Our target is a C-type lysozyme inhibitor domain-containing protein from Gammaproteobacteria.

Target sequence: MKHAKLFLLGAGALTLLSGCELGAGKLGVTGGDSVTYLCEQNKKVQVRYFSLSDDSLNFIKLALPDGKDYTLPQAVSASGARYTDDHEVVWWNKGKEGFVEMRDQEGEWQSLYNACKEQ

Starting minibinder: QNFEDFEFDEEGMSDSVQKFARAIAAAYRQGNLELVRQLLGDPDEDDLEQIASRMPESVARQVARYLRREDPRLARRFLRARRAGRQ

Predicted structure:
Amino acid sequence: MKHAKLFLLGAGALTLLSGCELGAGKLGVTGGDSVTYLCEQNKKVQVRYFSLSDDSLNFIKLALPDGKDYTLPQAVSASGARYTDDHEVVWWNKGKEGFVEMRDQEGEWQSLYNACKEQ
Amino acid sequence: QNFEDFEFDEEGMSDSVQKFARAIAAAYRQGNLELVRQLLGDPDEDDLEQIASRMPESVARQVARYLRREDPRLARRFLRARRAGRQ
Repeated sequence: MKHAKLFLLGAGALTLLSGCELGAGKLGVTGGDSVTYLCEQNKKVQVRYFSLSDDSLNFIKLALPDGKDYTLPQAVSASGARYTDDHEVVWWNKGKEGFVEMRDQEGEWQSLYNACKEQ
Repeated sequence: QNFEDFEFDEEGMSDSVQKFARAIAAAYRQGNLELVRQLLGDPDEDDLEQIASRMPESVARQVARYLRREDPRLARRFLRARRAGRQ
């Protein structure tokens, strides 16, 4: 790598590094693709999947048909991916399928949006 | 701008809140206040209370200053949650 090219790339790279840095030294968000799922009773759930660039956190933004939105980190799961706030809502996803569970007033988890299929 | 190195006191936080708290602290330490804003944007009021109330005063003032410019509604939510959680 020559000094003259480095200076030119440095100016451009400095600009690119300011806007597009990736790796362990600078934390950023990756992902953000929106996926729409069609569930039973023709209800739609929208999920955006995110990760931090150092892989320290996987999380989603869940949008429910009733207008409620949640940001949920991934939790331990034996099968598929489970995202939850530990007290109100769970999104479970495996492949192109998923479901939403919500905690009722008695503290029992109830399936609220079932048999969701990626559109 | 100086971004002090801090960690949240995680005692009493649920596992999910701990994960966001750690991510928020990591983003703050790198000066990435936009990522802090994004991570603070969607927690429910109870989770936001846990996070906001445990933030050191100097950090909270800096975060609130950024939020007032970039997301005034979130700034109000954040400060309200901080007051509520410090009861």

Every structure and outcome here is a model's prediction, so experiments might tell a different story.

## Mutant 1: position 32

Let's begin with N to M at position 32, in a loop of the binder, which ranks far worse than the starting design. The asparagine hydrogen-bonds to the backbone of target L27. With methionine, the binder cannot be placed reliably on the target. A methionine side chain has no hydrogen bond to donate, so losing that polar link is a plausible cause.

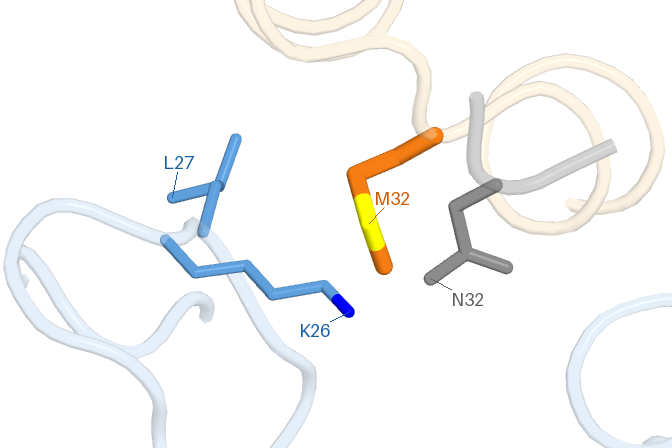
N to M at position 32 beside target K26 and L27, with the old side chain in gray, the new one in orange and target residues in blue. The close-ups each come from a single predicted structure, whose polar contacts are dashed; the text goes by what most predictions agree on, which may be fewer bonds.

## Mutant 2: position 30

Q to Y at position 30, in the binder's first helix, is predicted to diminish binding. Glutamine lies against target K26 and L27 and hydrogen-bonds to the backbone of G25 and L27. The tyrosine mutant's placement is uncertain, but we can suspect that a rigid ring fails to reach that backbone as a flexible amide does.

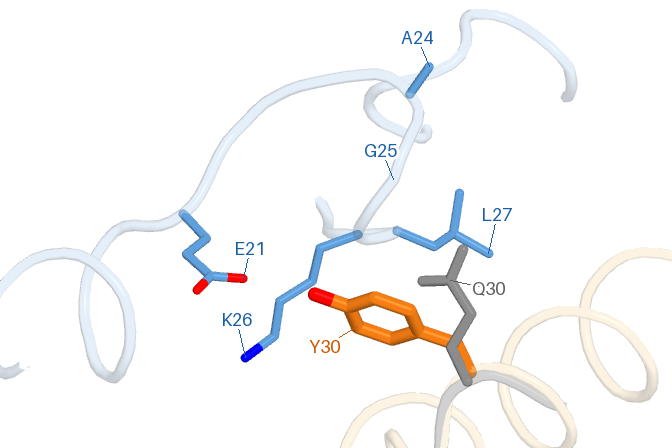
Q to Y at position 30, overlaid on the earlier design's pose, with target E21, A24, G25, K26 and L27.

## Mutant 3: position 47

In the third helix, D to Q at position 47 ranks about the same as the start. Aspartate only grazes target H87, and glutamine only grazes target D85, so neither seems to contribute much here. Elsewhere, binder Q30 loses its hydrogen bond to the backbone of target L27. We keep the starting design.

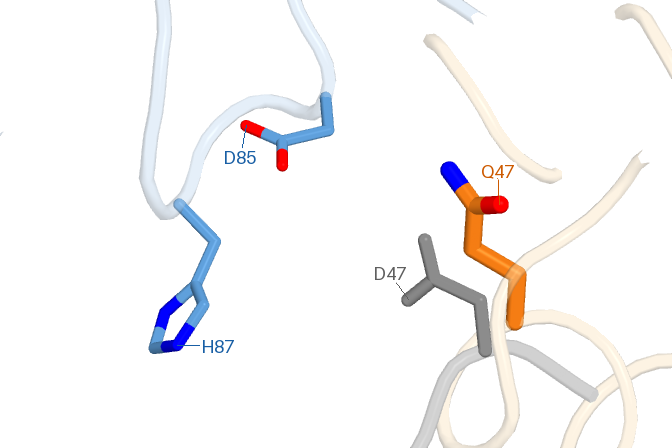
D to Q at position 47, with target D85 and H87.

## Mutant 4: position 30

Back in the first helix, Q to F at position 30 is expected to hurt badly. Phenylalanine cannot reproduce glutamine's hydrogen bonds to the backbone of target G25 and L27, and no dependable complex emerges. Taken with the tyrosine result, this suggests that the site prefers a slim polar side chain to an aromatic one.

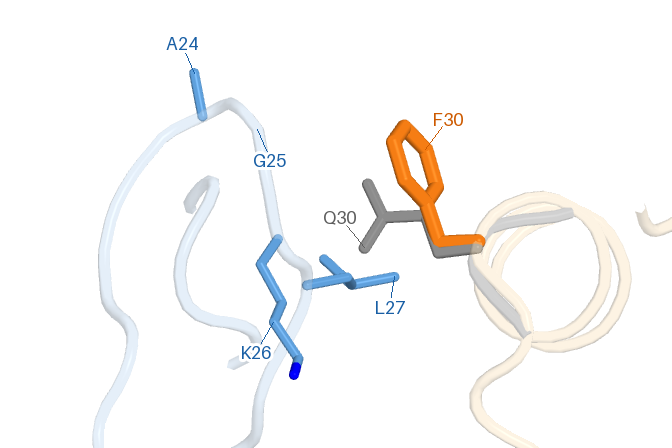
Q to F at position 30, superimposed on the earlier design's pose, with target A24, G25, K26 and L27.

## Mutant 5: position 35

Moving to the second helix, L to M at position 35 ranks worse. Leucine sits against a hydrophobic patch made of target L27, V29 and L52. Methionine is hydrophobic too, yet it leaves the binder's position in doubt. Perhaps its longer, floppier chain fits the patch less well than a compact branched one.

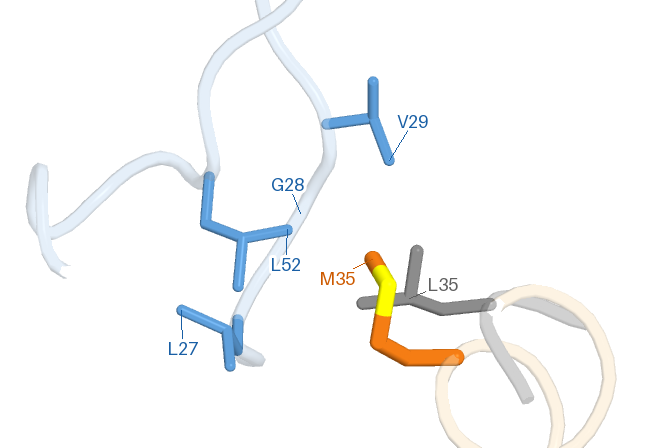
L to M at position 35 among target L27, G28, V29 and L52.

## Mutant 6: position 15

D to P at position 15, early in the first helix, is predicted to boost binding, and this mutant becomes the running best. The contacts don't explain why: both residues merely brush target D86, and binder L35 even loses contact with target L52. Proline may steady the start of the helix, or removing a negative charge near target D86 may ease repulsion.

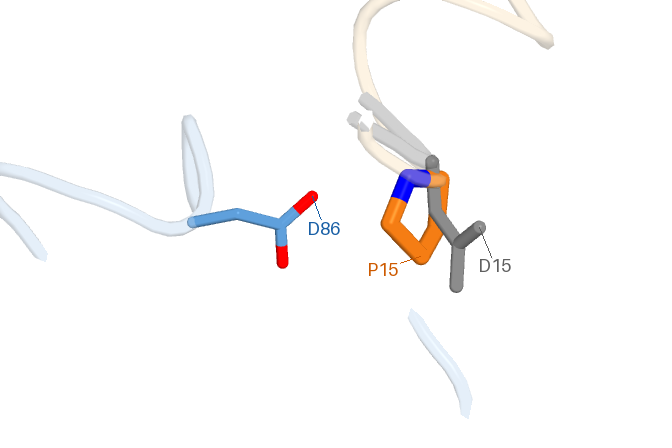
D to P at position 15 next to target D86.

## Mutant 7: position 44

With P15 in place, the loop substitution D to T at position 44 ranks worse. Aspartate hydrogen-bonds to target H87 but sits near the like charges of target D85 and E88. Threonine rests against those acids and gives up the bond. Binder F20 and L39 also gain contact with target F59, and binder L35 with target L52. The lost hydrogen bond may outweigh all this, though the contacts give no clear answer.

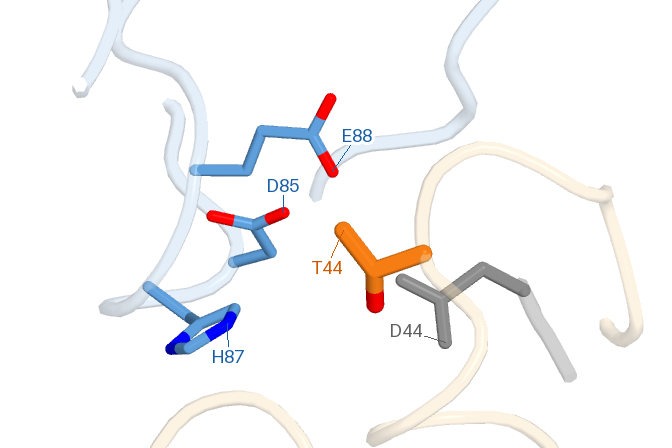
D to T at position 44, with target D85, H87 and E88.

## Mutant 8: position 35

L to F at position 35 is predicted to diminish binding sharply. In the running best, this second-helix leucine leans on target L27, whereas the mutant has no trustworthy bound arrangement. As with methionine, being hydrophobic appears insufficient, and the ring may simply be too bulky.

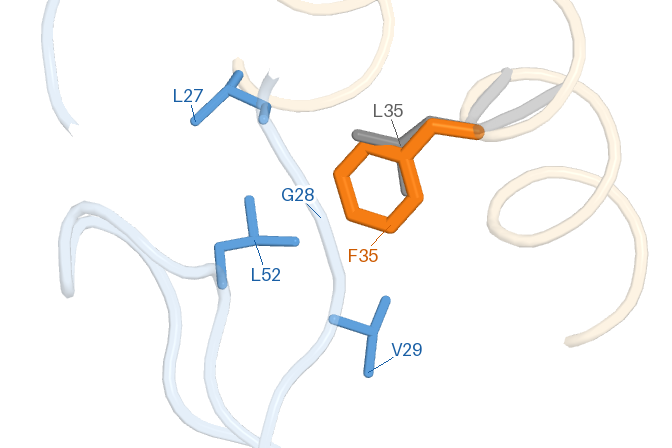
L to F at position 35, laid over the earlier design's pose, with target L27, G28, V29 and L52.

## Mutant 9: position 16

Now take S to R at position 16, in the first helix. It ranks far worse. Consider how much the little serine does: it nestles against target P73 and D85, hydrogen-bonds to the backbone of D85, and bonds to target D86 through both its side chain and its backbone. Arginine might seem a natural partner for these acids, but the mutant cannot be positioned with confidence. Most likely the site has no room for so long a side chain.

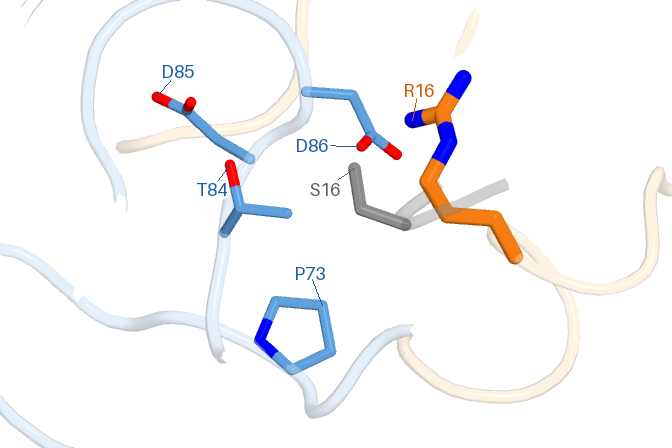
S to R at position 16, with target P73, T84, D85 and D86.

## Mutant 10: position 38

Q to K at position 38, in the second helix, is expected to make little difference. Glutamine makes only glancing contact with target V29, and lysine finds no lasting partner. The position seems peripheral to the interface, and the substitution is not carried forward.

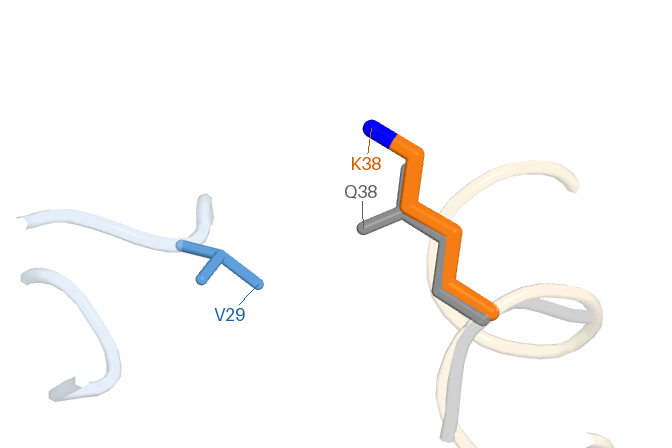
Q to K at position 38, with target V29.

## Mutant 11: position 19

For K to W at position 19, in the first helix, the ranking is far worse. Lysine lies along target P73 and hydrogen-bonds to the backbone of target Q74. Tryptophan touches target L57, F59, T71, L72 and P73, but the binder now sits differently. That is the surface binder F20 occupies in the starting design, so the large ring may be displacing a better arrangement.

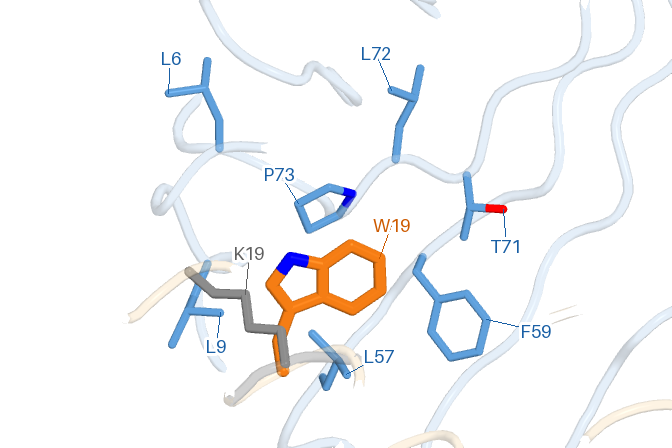
K to W at position 19, with the old binder overlaid on the new pose and target residues including L57, F59, T71, L72 and P73.

## Mutant 12: position 35

L to N at position 35 is expected to hurt a great deal. Asparagine is close to leucine in size but polar, a poor match for target L27, and the way this mutant docks is unresolved. Methionine, phenylalanine and asparagine together suggest that this second-helix site needs both leucine's shape and its nonpolar character.

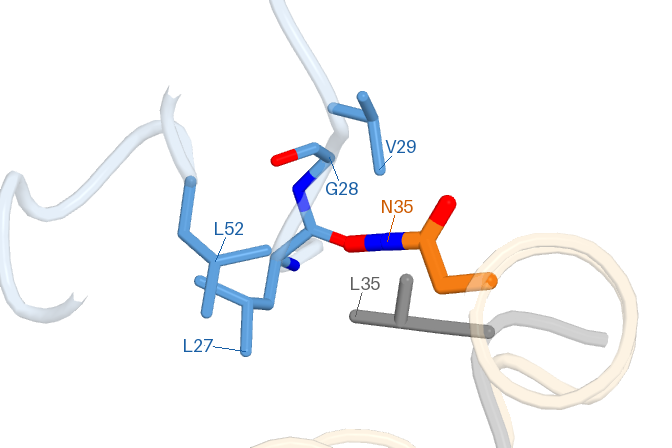
L to N at position 35, with target L27, G28, V29 and L52.

## Mutant 13: position 27

In the binder's first helix, A to L at position 27 ranks far worse. The alanine scarcely reaches the target's L27, which happens to share its number. The new leucine presses against that residue, while binder L35 shifts from target L27 to target V29. One reading is that the added bulk crowds L35 out of its preferred place.

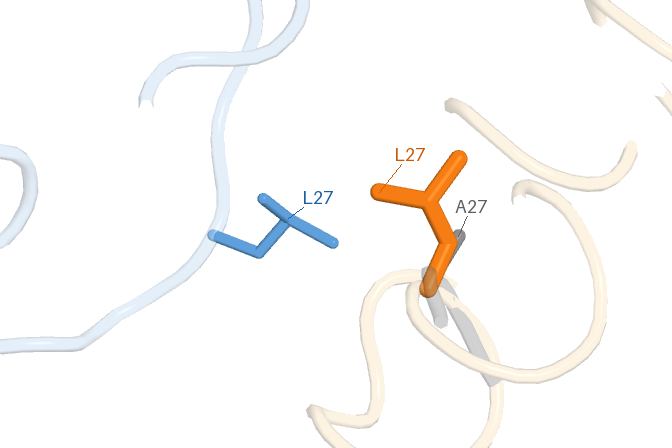
A to L at binder position 27 beside target L27, with the old binder superimposed on the new pose.

## Mutant 14: position 32

N to D at position 32 is predicted to diminish binding. The loop loses its hydrogen bond to the backbone of target L27, and aspartate only skims target K26 and L27. Aspartate keeps asparagine's shape but, like methionine, lacks a side-chain donor, which points to the amide as the useful feature in this design.

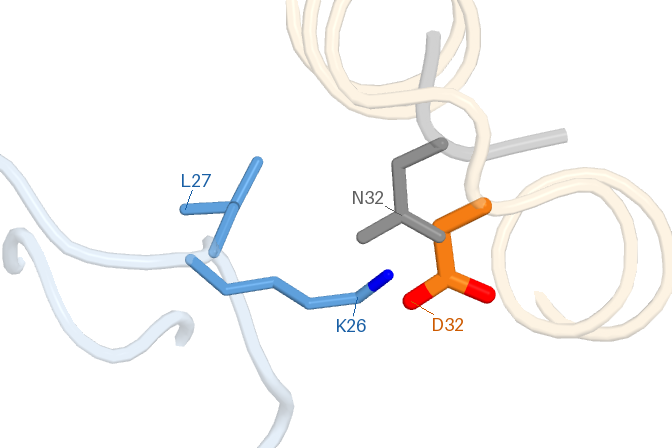
N to D at position 32 near target K26 and L27.

## Mutant 15: position 42

D to F at position 42, in the second helix, ranks far better and joins P15 in the running best. Aspartate forms a salt bridge with target K61 and touches target T71. Phenylalanine instead settles against target F50, F59 and K61, while its backbone hydrogen-bonds to T71. Covering those aromatic rings and the hydrocarbon stem of the lysine is probably worth more than the charge pair.

The effects spread, too. Binder F20 gains contact with target F59, and binder L35 with target G28. Meanwhile, binder Q30 loses its hydrogen bonds to the backbone of target G25 and L27, and binder D44 loses its bond to target H87.

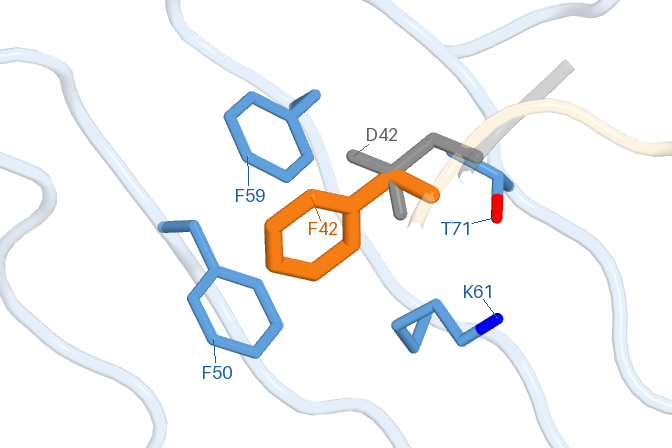
D to F at position 42 among target F50, F59, K61 and T71.

## Mutant 16: position 47

On this background we revisit D to Q at position 47, which is now expected to help and is carried forward. Aspartate has no stable partner here, whereas glutamine reaches from the third helix to hydrogen-bond with the backbone of target T71. The backbone of binder F42 gains a bond to target K61, although binder N32 loses its bond to target L27. Recall that this substitution is neutral in the starting design. The intervening changes may bring T71 within reach.

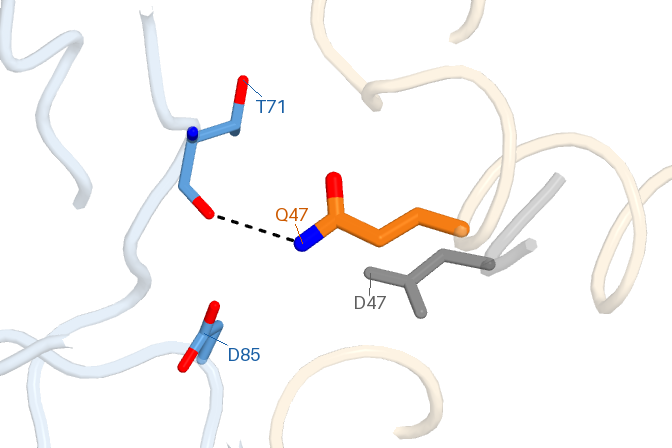
D to Q at position 47, with target T71 and D85.

## Mutant 17: position 44

D to V at position 44 is predicted to boost binding, giving us a new running best. The loop aspartate by now hardly meets target T71, while valine lies against target D69 and Y70, and binder L39 gains contact with target L52. Why does valine rank better when similarly shaped threonine ranks worse? Valine is more hydrophobic, and here there is no bond to target H87 left to lose. Because the backgrounds differ, we cannot separate these explanations.

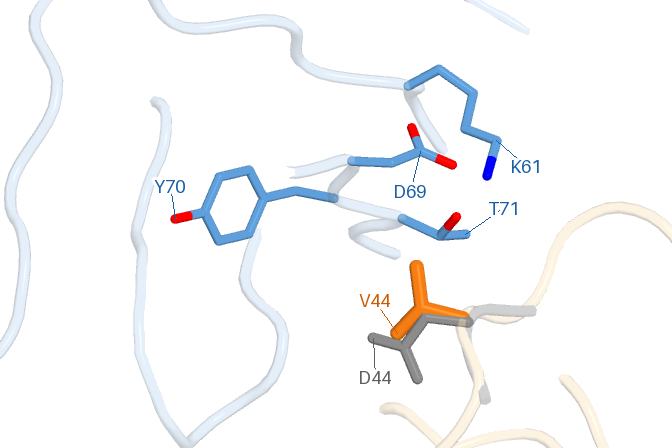
D to V at position 44, with target K61, D69, Y70 and T71.

## Mutant 18: position 39

L to F at position 39, in the second helix, ranks far worse. Leucine touches target L52, and phenylalanine spreads across target V29, L52, L57 and F59. However, binder S16 loses a hydrogen bond to target D86, and binder L35 comes away from target L52. The ring may act as a wedge, making its own contacts at the expense of others.

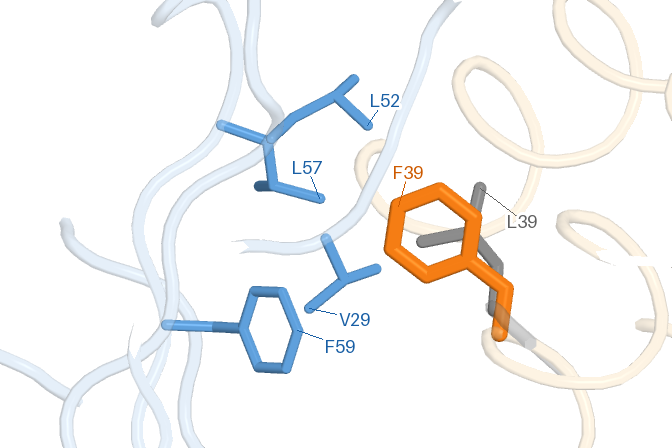
L to F at position 39 among target V29, L52, L57 and F59.

## Mutant 19: position 42

F to D at position 42 restores the starting residue and is expected to hurt severely. The salt bridge with target K61 returns, but the ring's packing against target V29, F50, F59 and K61 disappears, along with this position's backbone hydrogen bonds. Binder S16 and Q47 lose hydrogen bonds to target D86 and T71, respectively, and binder L39 leaves target L52. This supports the idea that F42 anchors the wider interface.

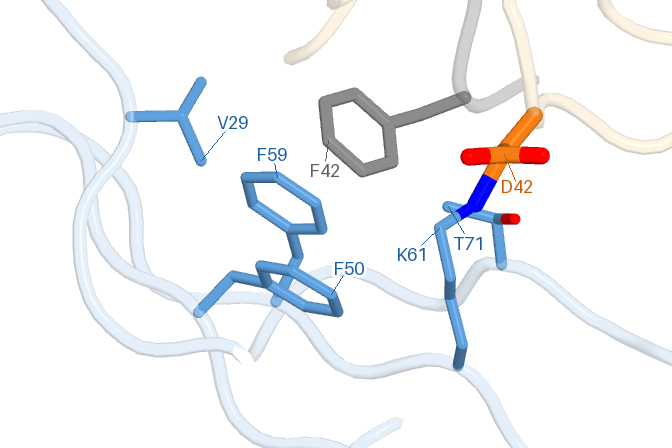
F to D at position 42, with target V29, F50, F59, K61 and T71.

## What this target wants

The best design overall is mutant 17, which ranks far better than the start and has a confidently predicted interface. It carries D to P at position 15, D to F at position 42, D to V at position 44 and D to Q at position 47.

Its sequence: QNFEDFEFDEEGMSPSVQKFARAIAAAYRQGNLELVRQLLGFPVEDQLEQIASRMPESVARQVARYLRREDPRLARRFLRARRAGRQ

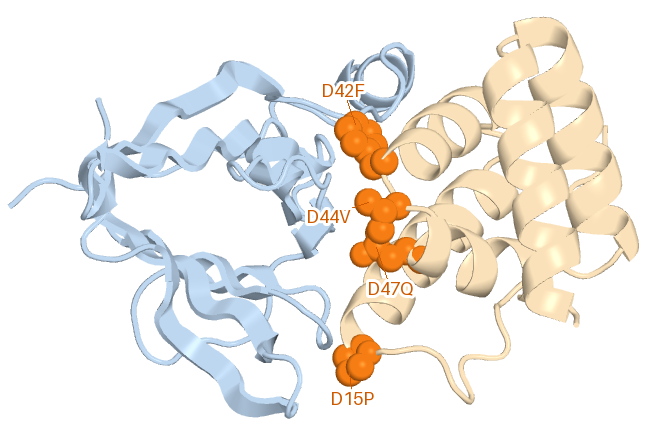
The whole final complex, with the target in pale blue, the binder in pale orange and side chains that differ from the start as orange spheres.

So what do the predictions favor? Above all, they favor hydrophobic cover for the target's strands. An aromatic ring at binder position 42 meets target F50, F59 and K61, while binder F20 covers target L57, F59, T71 and P73, with binder A23 also against L57. Leucines are preferred at positions 35 and 39, around target L52.

At the target's acidic loop, the predictions favor a small hydrogen-bonding serine at position 16, with proline before it. Binder K19 lies along target P73. Once F42 is present, glutamine at 47 suits the backbone of target T71, and valine at 44 suits target D69 and Y70. The amides at 30 and 32 outrank the replacements tried, although their hydrogen bonds are absent from the final model.

The predictions argue against extra bulk at positions 16, 19, 27, 35 and 39, aromatic rings at 30, a polar or more flexible chain at 35, and aspartate at 42. They favor side chains that fit the available space and leave the main anchors seated, even where a larger one would touch more of the target.